The target is a DUF3310 domain-containing protein from Mycolicibacter.

Target sequence: MSADMVNHPPHYGSHPSGIECIEITELCSFTLGNAIKYIWRAWDKGNLDEDLDKARWYLRRTAANGCASAPPFKAQQLLITAVTSDGNGRRAGLLSLIRIGRPLAASDLITDMIGNDR

Starting nanobody, numbered sequentially rather than by an antibody scheme: QVQLVESGGGLVQAGDSLRLSCAASGRTGNIYLMGWFRQAPGKERERVASIITVVDFADYADSVKGRFTISRDNAKRTLYLQMNTLKPEDTAVYYCAAENTDLVMYWGQGTQVTVSS

Co-folded model of the target and the binder:
Amino acid sequence: MSADMVNHPPHYGSHPSGIECIEITELCSFTLGNAIKYIWRAWDKGNLDEDLDKARWYLRRTAANGCASAPPFKAQQLLITAVTSDGNGRRAGLLSLIRIGRPLAASDLITDMIGNDR
Amino acid sequence: QVQLVESGGGLVQAGDSLRLSCAASGRTGNIYLMGWFRQAPGKERERVASIITVVDFADYADSVKGRFTISRDNAKRTLYLQMNTLKPEDTAVYYCAAENTDLVMYWGQGTQVTVSS
Repeated sequence: MSADMVNHPPHYGSHPSGIECIEITELCSFTLGNAIKYIWRAWDKGNLDEDLDKARWYLRRTAANGCASAPPFKAQQLLITAVTSDGNGRRAGLLSLIRIGRPLAASDLITDMIGNDR
Repeated sequence: QVQLVESGGGLVQAGDSLRLSCAASGRTGNIYLMGWFRQAPGKERERVASIITVVDFADYADSVKGRFTISRDNAKRTLYLQMNTLKPEDTAVYYCAAENTDLVMYWGQGTQVTVSS
């Protein structure tokens, strides 16, 4: 799209909400932030299964760390805005599970979408 | 303002089924997440099932997966919990909850479910 060439040349700024991925991920833990990043861009880069597989790994890592699984409040607010304006139901579902602190459920949904790990 | 009213609780025997209802009223147009929680005596309130209303995506606690089904009738503004193969461990007060896009939570008054062995 010609409109995005001025402000943000990479794929990360293409979400329908107008929210940039970094606005959310910079508030999150490393593993949860990476999971969100790969989910965010998975439909943009033509490597959907690969990006979702990476997101699944980071979701499982987040759950295994034993810390609070939910993002901080500001990230939750941004995630709700993104989800409620997202026409992509699968992405919205994954991000919603992350917002409510269910990274293993999000990992299981990815498995339903792309199959088991290798 | 959103008001939630649960119904359908009661005393049943292990193996029985029960359906809970939650009637929602008020400004429900911006509710994005609804769910059922339960609290057994001496325990903390726990999430049982939730549904993300914009995509109708349901998620369940491991302890109820395969036995319970959350659903809703948007026209009637009613959330349901179908509880099959009930166990004594399911005995609790069940609460309906809703969260709007401003992260405001609304709770019902609760309905008692008692499962005898």

All the structures and binding outcomes that follow are computed predictions, not measurements.

Is L103Y, in the binder's CDR3, an upgrade?

Prediction: No, a downgrade. In the starting design, Leu103 rests against the target's Phe73 and Ile80, a hydrophobic patch on a helix. With tyrosine there, the model finds no reliable way to seat the binder. The patch may be a poor match for a long, rigid ring with a polar tip.

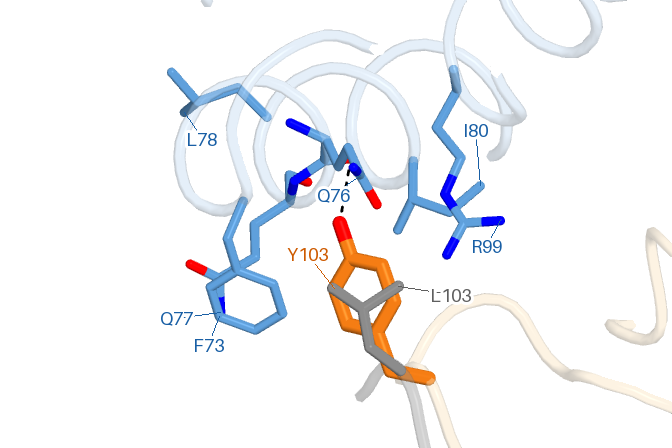
L103Y, with the old side chain in gray, the new one in orange, and target residues including Phe73, Gln76, Gln77 and Ile80 in blue. Each close-up shows one of several predicted models, with close polar atoms joined by dashes; the discussion ignores those that don't recur across predictions.

What would you expect if T101L, also in CDR3, were applied to the binder?

Prediction: Expect weaker binding, likely. Thr101 lies against the target's Ile80, and leucine might seem a natural partner for that nonpolar side chain. Yet the variant has no dependable pose, so perhaps this spot needs something as compact as threonine.

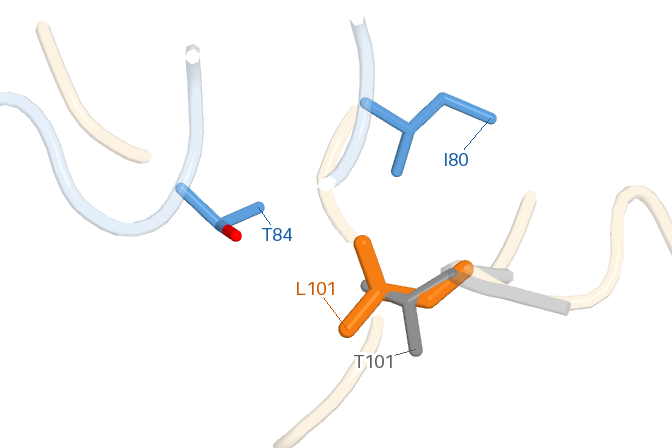
T101L beside the target's Ile80 and Thr84.

What does F57A, in CDR2, do to the binder's affinity for the target?

Prediction: It lowers the computed affinity. Phe57 covers the target's Leu97 and Leu109, and the alanine variant cannot be placed with confidence. Cutting the ring back to a methyl group probably leaves too little side chain to bury that hydrophobic surface.

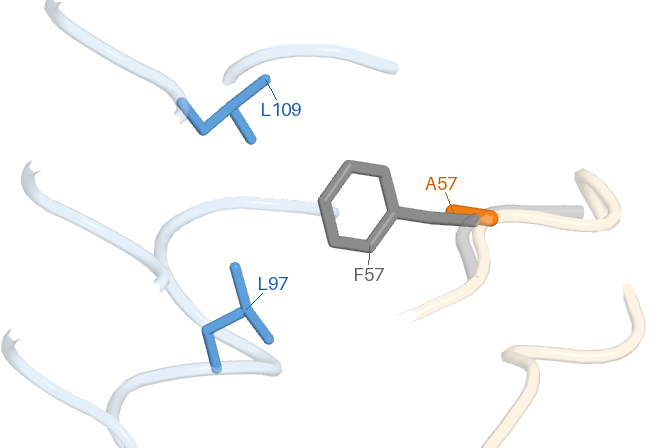
F57A overlaid on the earlier design's pose, with the target's Leu97 and Leu109.

Is binding to the target preserved in the L103I variant?

Prediction: Preserved and improved, according to the model. Ile103 keeps leucine's contacts with the target's Phe73 and Ile80 and adds Gln76 and Gln77, which lie between them along the helix. The two side chains are equal in size, but isoleucine branches closer to the backbone, so the gain seems to come from shape. This design becomes the current lead.

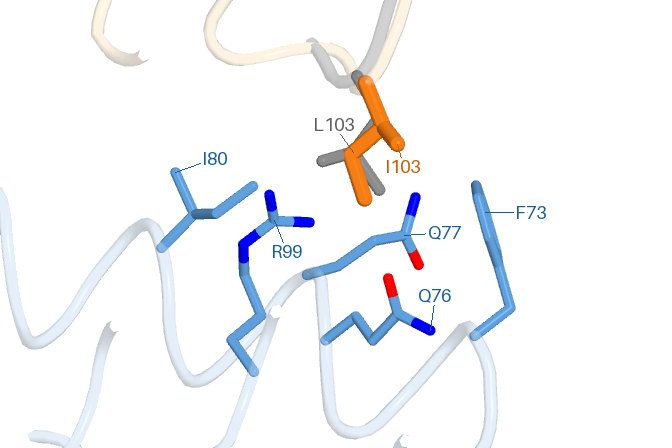
L103I among the target's Phe73, Gln76, Gln77 and Ile80.

Imagine a binder that differs from the current lead only by D59N, in CDR2. How would its affinity compare?

Prediction: Far lower affinity is expected. Asp59 touches the target's Leu97 and forms a salt bridge with its loop residue Arg102. With asparagine, no trustworthy complex emerges. Because the amide has nearly the same shape as the carboxylate, the missing negative charge is the likely cause.

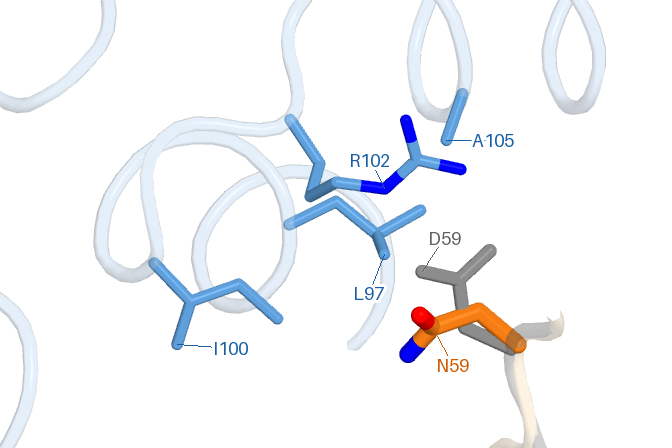
D59N superimposed on the earlier design's pose, near the target's Leu97, Ile100, Arg102 and Ala105.

Is F57G an upgrade on the current lead?

Prediction: No, a large downgrade. Glycine removes the whole side chain that lies across the target's Leu97 and Leu109, and the binder's position becomes uncertain. As with alanine, lost hydrophobic contact is a plausible reason, and glycine may also loosen CDR2.

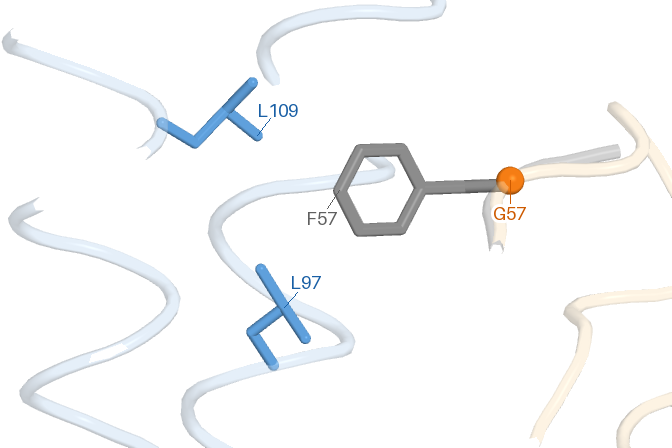
F57G laid over the earlier design's pose, with the target's Leu97 and Leu109.

What would you expect if F57I were applied instead?

Prediction: Expect stronger binding, probably. Ile57 keeps the contact with the target's Leu97 and exchanges Leu109 for Gly93. Nearby, the binder's Val55 gains the target's Ala92 and Gly93, and its Ile52 gains the target's Ile100, although its Asp59 slips off Leu97. A hydrophobic side chain more compact than phenylalanine may let CDR2 settle more snugly against the helix. The current lead now carries F57I/L103I.

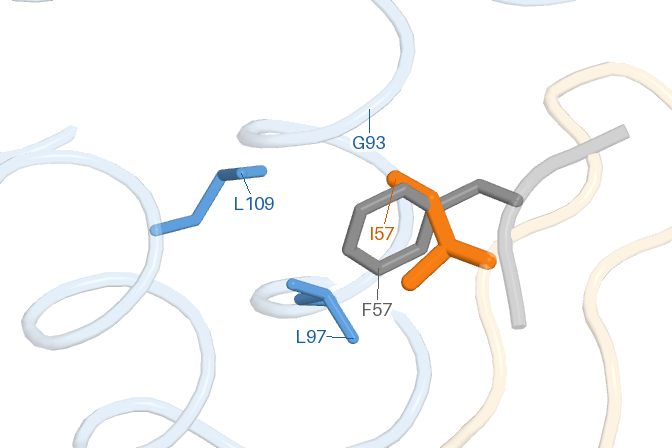
F57I with the target's Gly93, Leu97 and Leu109.

What does D59G do to the binder's affinity?

Prediction: It sharply lowers the modelled affinity. In the current lead, Asp59 both leans on the target's Arg102 and pairs with its charge. Glycine has no side chain for either job, and the model cannot settle on a pose. Together with the asparagine result, this argues for an acidic residue here.

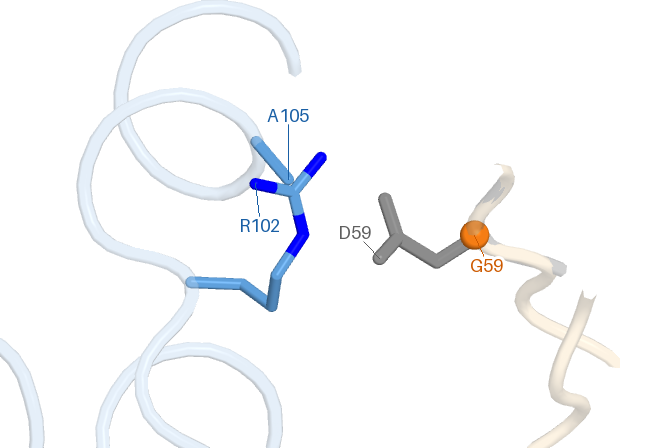
D59G overlaid on the earlier design's pose, beside the target's Arg102 and Ala105.

Is binding preserved when CDR3 carries E99G?

Prediction: No, predicted binding is greatly reduced. The binder's Glu99 makes a salt bridge with the target's Arg99, and the glycine variant yields no convincing complex. This arginine also appears to need an acidic partner, though added flexibility in the loop could contribute to the loss.

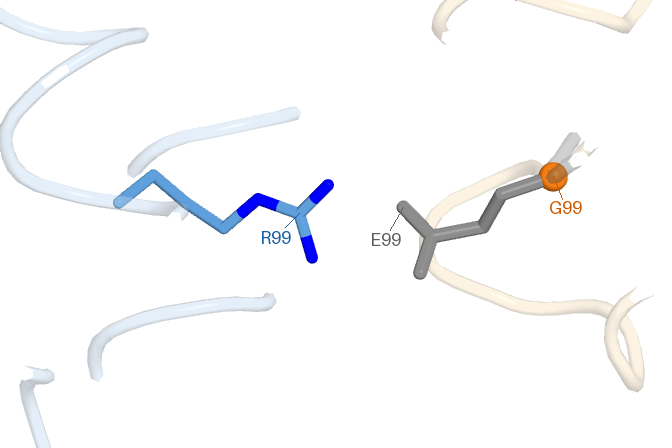
E99G superimposed on the earlier design's pose, with the target's Arg99.

Suppose the only change to the current lead is V55T, in CDR2. How would affinity compare?

Prediction: Lower computed affinity than the lead. Val55 sits on the target's Ala92 and Gly93, whereas Thr55 keeps only Ala92. The binder's Ile52 also loses the target's Leu97 and Ile100, and its Ile103 loses the target's Gln77. Threonine replaces one of valine's methyl groups with a hydroxyl, which is probably costly to bury against residues that have no polar side chain to meet it.

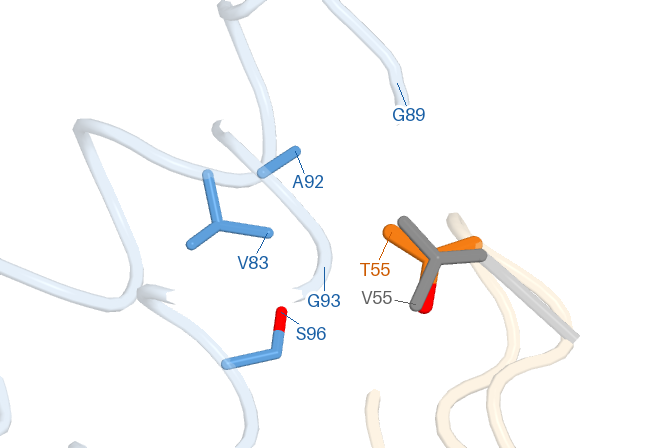
V55T near the target's Gly89, Ala92, Gly93 and Ser96.

Is V55K an upgrade?

Prediction: No, a steep downgrade. Valine fits against the target's Ala92 and Gly93, while lysine leaves the binder without a credible placement. Such small target residues bring the binder close to the helix backbone, where a long, charged side chain presumably suits even less than threonine does.

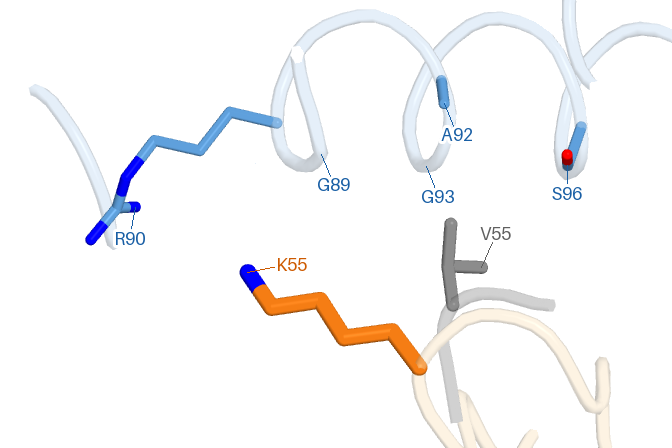
V55K laid over the earlier design's pose, with the target's Gly89, Arg90, Ala92 and Gly93.

What would you expect from Y32L, in CDR1?

Prediction: Expect roughly unchanged binding. In the current lead, Tyr32 contacts the target's Ile80 and Arg99 and hydrogen-bonds to its Ser96. Leu32 keeps Ile80, gives up the others and picks up the target's Thr84. Elsewhere, the binder's Val55 gains the target's Gly89 and its Ile52 loses the target's Ile100. New packing may offset what is lost, and the lead keeps tyrosine.

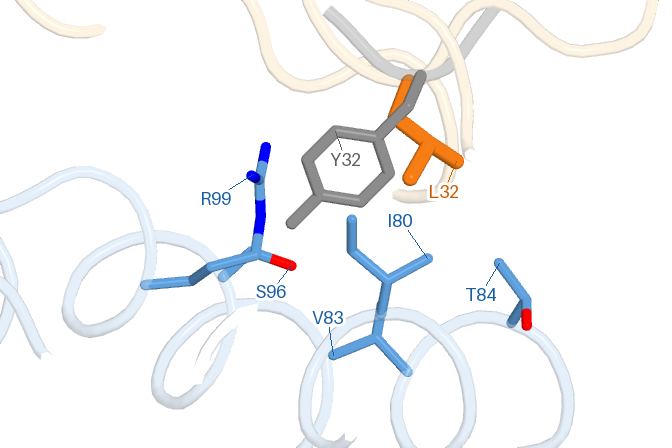
Y32L among the target's Ile80, Thr84, Ser96 and Arg99.

What does Y32E do to affinity?

Prediction: It lowers the predicted affinity. Glu32 forms a salt bridge with the target's Arg99, but forfeits tyrosine's packing against Ile80 and Arg99 and its hydrogen bond to Ser96. The binder's Ile52 and Ile57 also come away from the target's Ile100 and Leu97, respectively. Since leucine is tolerated here, nonpolar contact seems to be worth more than another charge pair.

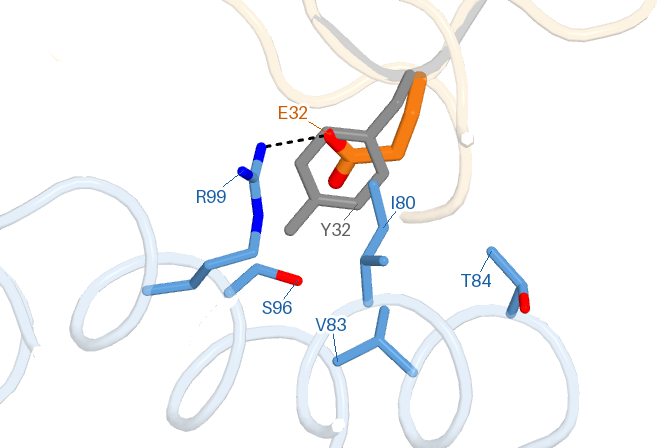
Y32E with the target's Ile80, Thr84, Ser96 and Arg99.

Is binding preserved in the I103N variant?

Prediction: No, modelled binding is much weaker. Ile103 spans the target's Phe73, Gln76, Gln77 and Ile80, and with asparagine no reliable arrangement is found. The two side chains are not far apart in size, which points to polarity: an amide gives up favorable contacts with water and gets little back from Phe73 or Ile80.

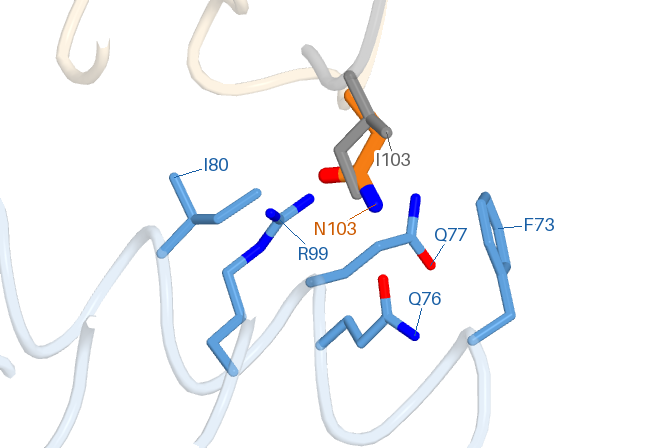
I103N beside the target's Phe73, Gln76, Gln77 and Ile80.

Picture the current lead with just I57T added. How would its affinity compare?

Prediction: Much lower affinity is expected. Thr57 still reaches the target's Leu97 but loses isoleucine's contact with Gly93. The binder's Ile52 parts from the target's Ile100, while its Val55 gains the target's Gly89. Threonine branches as isoleucine does but is smaller and more polar, so, as alanine and glycine also suggest, this position seems to need substantial hydrophobic bulk.

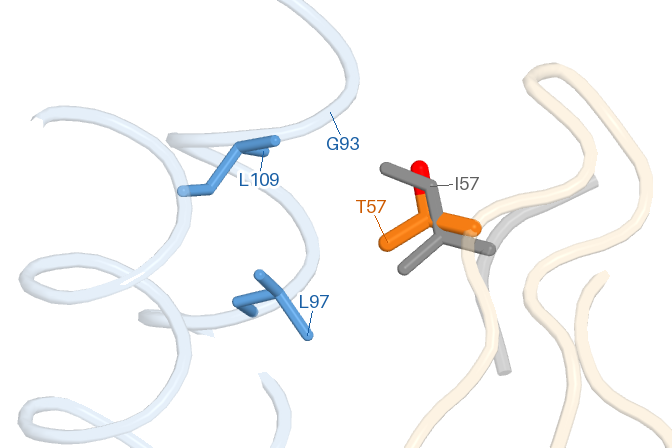
I57T near the target's Gly93, Leu97 and Leu109.

Is I52L, in CDR2, an upgrade?

Prediction: No, a downgrade. Ile52 nestles against the target's Ser96, Leu97 and Ile100, and leucine misses Ile100. The binder's Val55 also trades the target's Ala92 for Gly89, and its Ile103 loses the target's Ile80. Moving the branch point may shift the binder enough to disturb even CDR3.

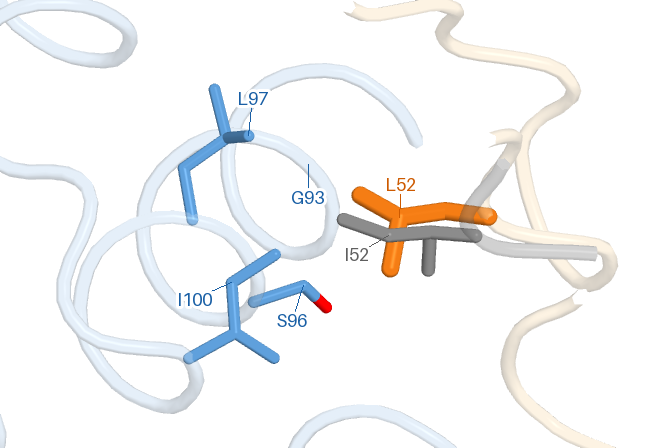
I52L among the target's Gly93, Ser96, Leu97 and Ile100.

What would you expect if I103F were applied to the current lead?

Prediction: Expect far weaker binding, likely. Phe103 meets the target's Phe73, Gln76, Gln77 and Ile80 just as isoleucine does, and the only contact lost is between the binder's Ile52 and the target's Ile100. The contacts do not explain so large a drop. Given that tyrosine also fares poorly, an aromatic ring may be an awkward fit here.

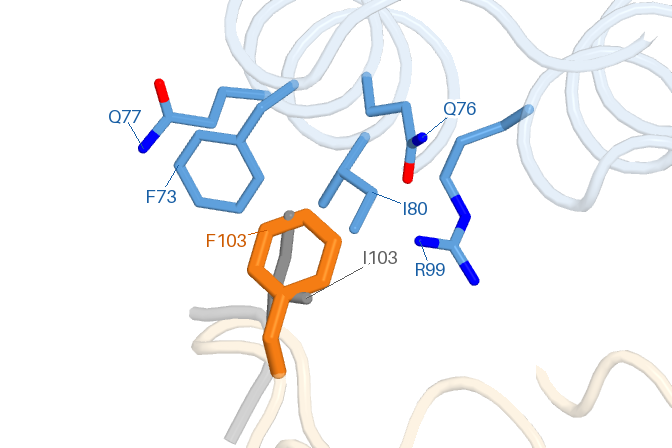
I103F with the target's Phe73, Gln76, Gln77 and Ile80.

What does S50L, in CDR2, do to the binder's affinity?

Prediction: It raises the computed affinity. Ser50 only grazes the target's Ile100, and Leu50 does no more, while the binder's Ile52 loses the target's Leu97. Nothing in these contacts accounts for the gain. Leucine might support the neighboring binder side chains or make the edge of the interface less polar, but that is conjecture. The mutation joins the current lead.

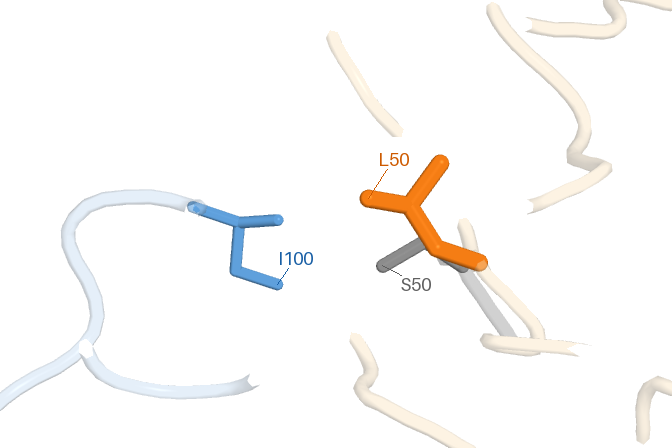
S50L beside the target's Ile100.

Is binding preserved when CDR2 also carries V54I?

Prediction: Yes, predicted binding is essentially preserved. Val54 just brushes the target's Val83 and Thr84, and the longer isoleucine makes full contact with them. The binder's Leu33 gains the target's Ile100, its Ile52 regains the target's Leu97, and its Tyr32 moves from the target's Ile80 to Val83. The added contacts bring no clear benefit, so the lead keeps valine.

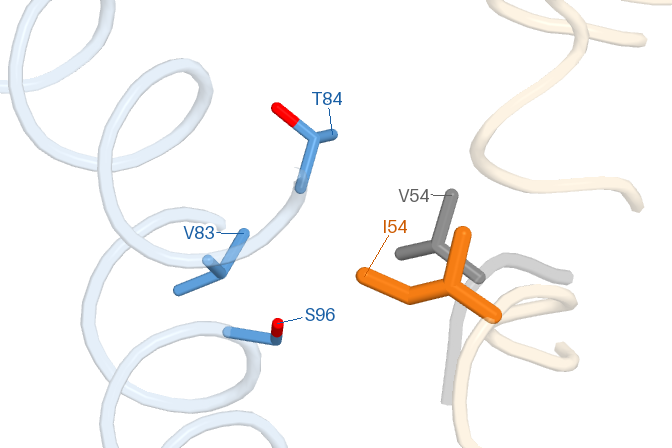
V54I near the target's Val83, Thr84 and Ser96.

The best design overall is S50L/F57I/L103I, which has a confidently modelled interface and is predicted to bind far better than the starting nanobody.

Final sequence: QVQLVESGGGLVQAGDSLRLSCAASGRTGNIYLMGWFRQAPGKERERVALIITVVDIADYADSVKGRFTISRDNAKRTLYLQMNTLKPEDTAVYYCAAENTDIVMYWGQGTQVTVSS

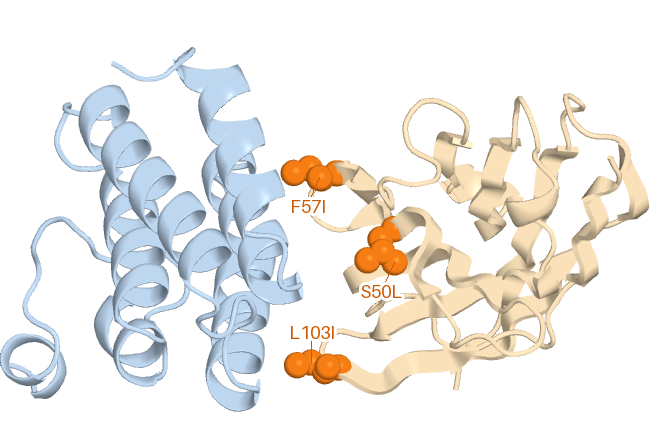
The whole final complex, with the target in pale blue, the binder in pale orange, and the side chains changed by S50L/F57I/L103I as orange spheres.

So what does this target want from a binder? The predictions favor branched, nonpolar side chains against its helices. In CDR3, that means Ile103 on the target's Phe73, Gln76, Gln77 and Ile80, with a compact Thr101 alongside. In CDR2, it means Ile52 on the target's Ser96 and Ile100, Val55 on its Ala92 and Gly93, and Ile57 on its Gly93 and Leu97. Leucine is preferred to serine at binder position 50, though the reason is unclear.

The predictions also favor acidic partners for the target's arginines, with the binder's Asp59 facing Arg102 and its Glu99 facing Arg99. There is some latitude at binder position 32, which accepts tyrosine or leucine, and at 54, which accepts valine or isoleucine.

They argue against removing either acid, against putting polar or charged side chains at binder positions 55, 57 and 103, and against glutamate at 32. They also disfavor very small residues at 57, aromatic rings at 103, and leucine at 52 or 101. On this surface, being hydrophobic appears to be only part of the requirement, since even a swap between leucine and isoleucine changes the predicted binding.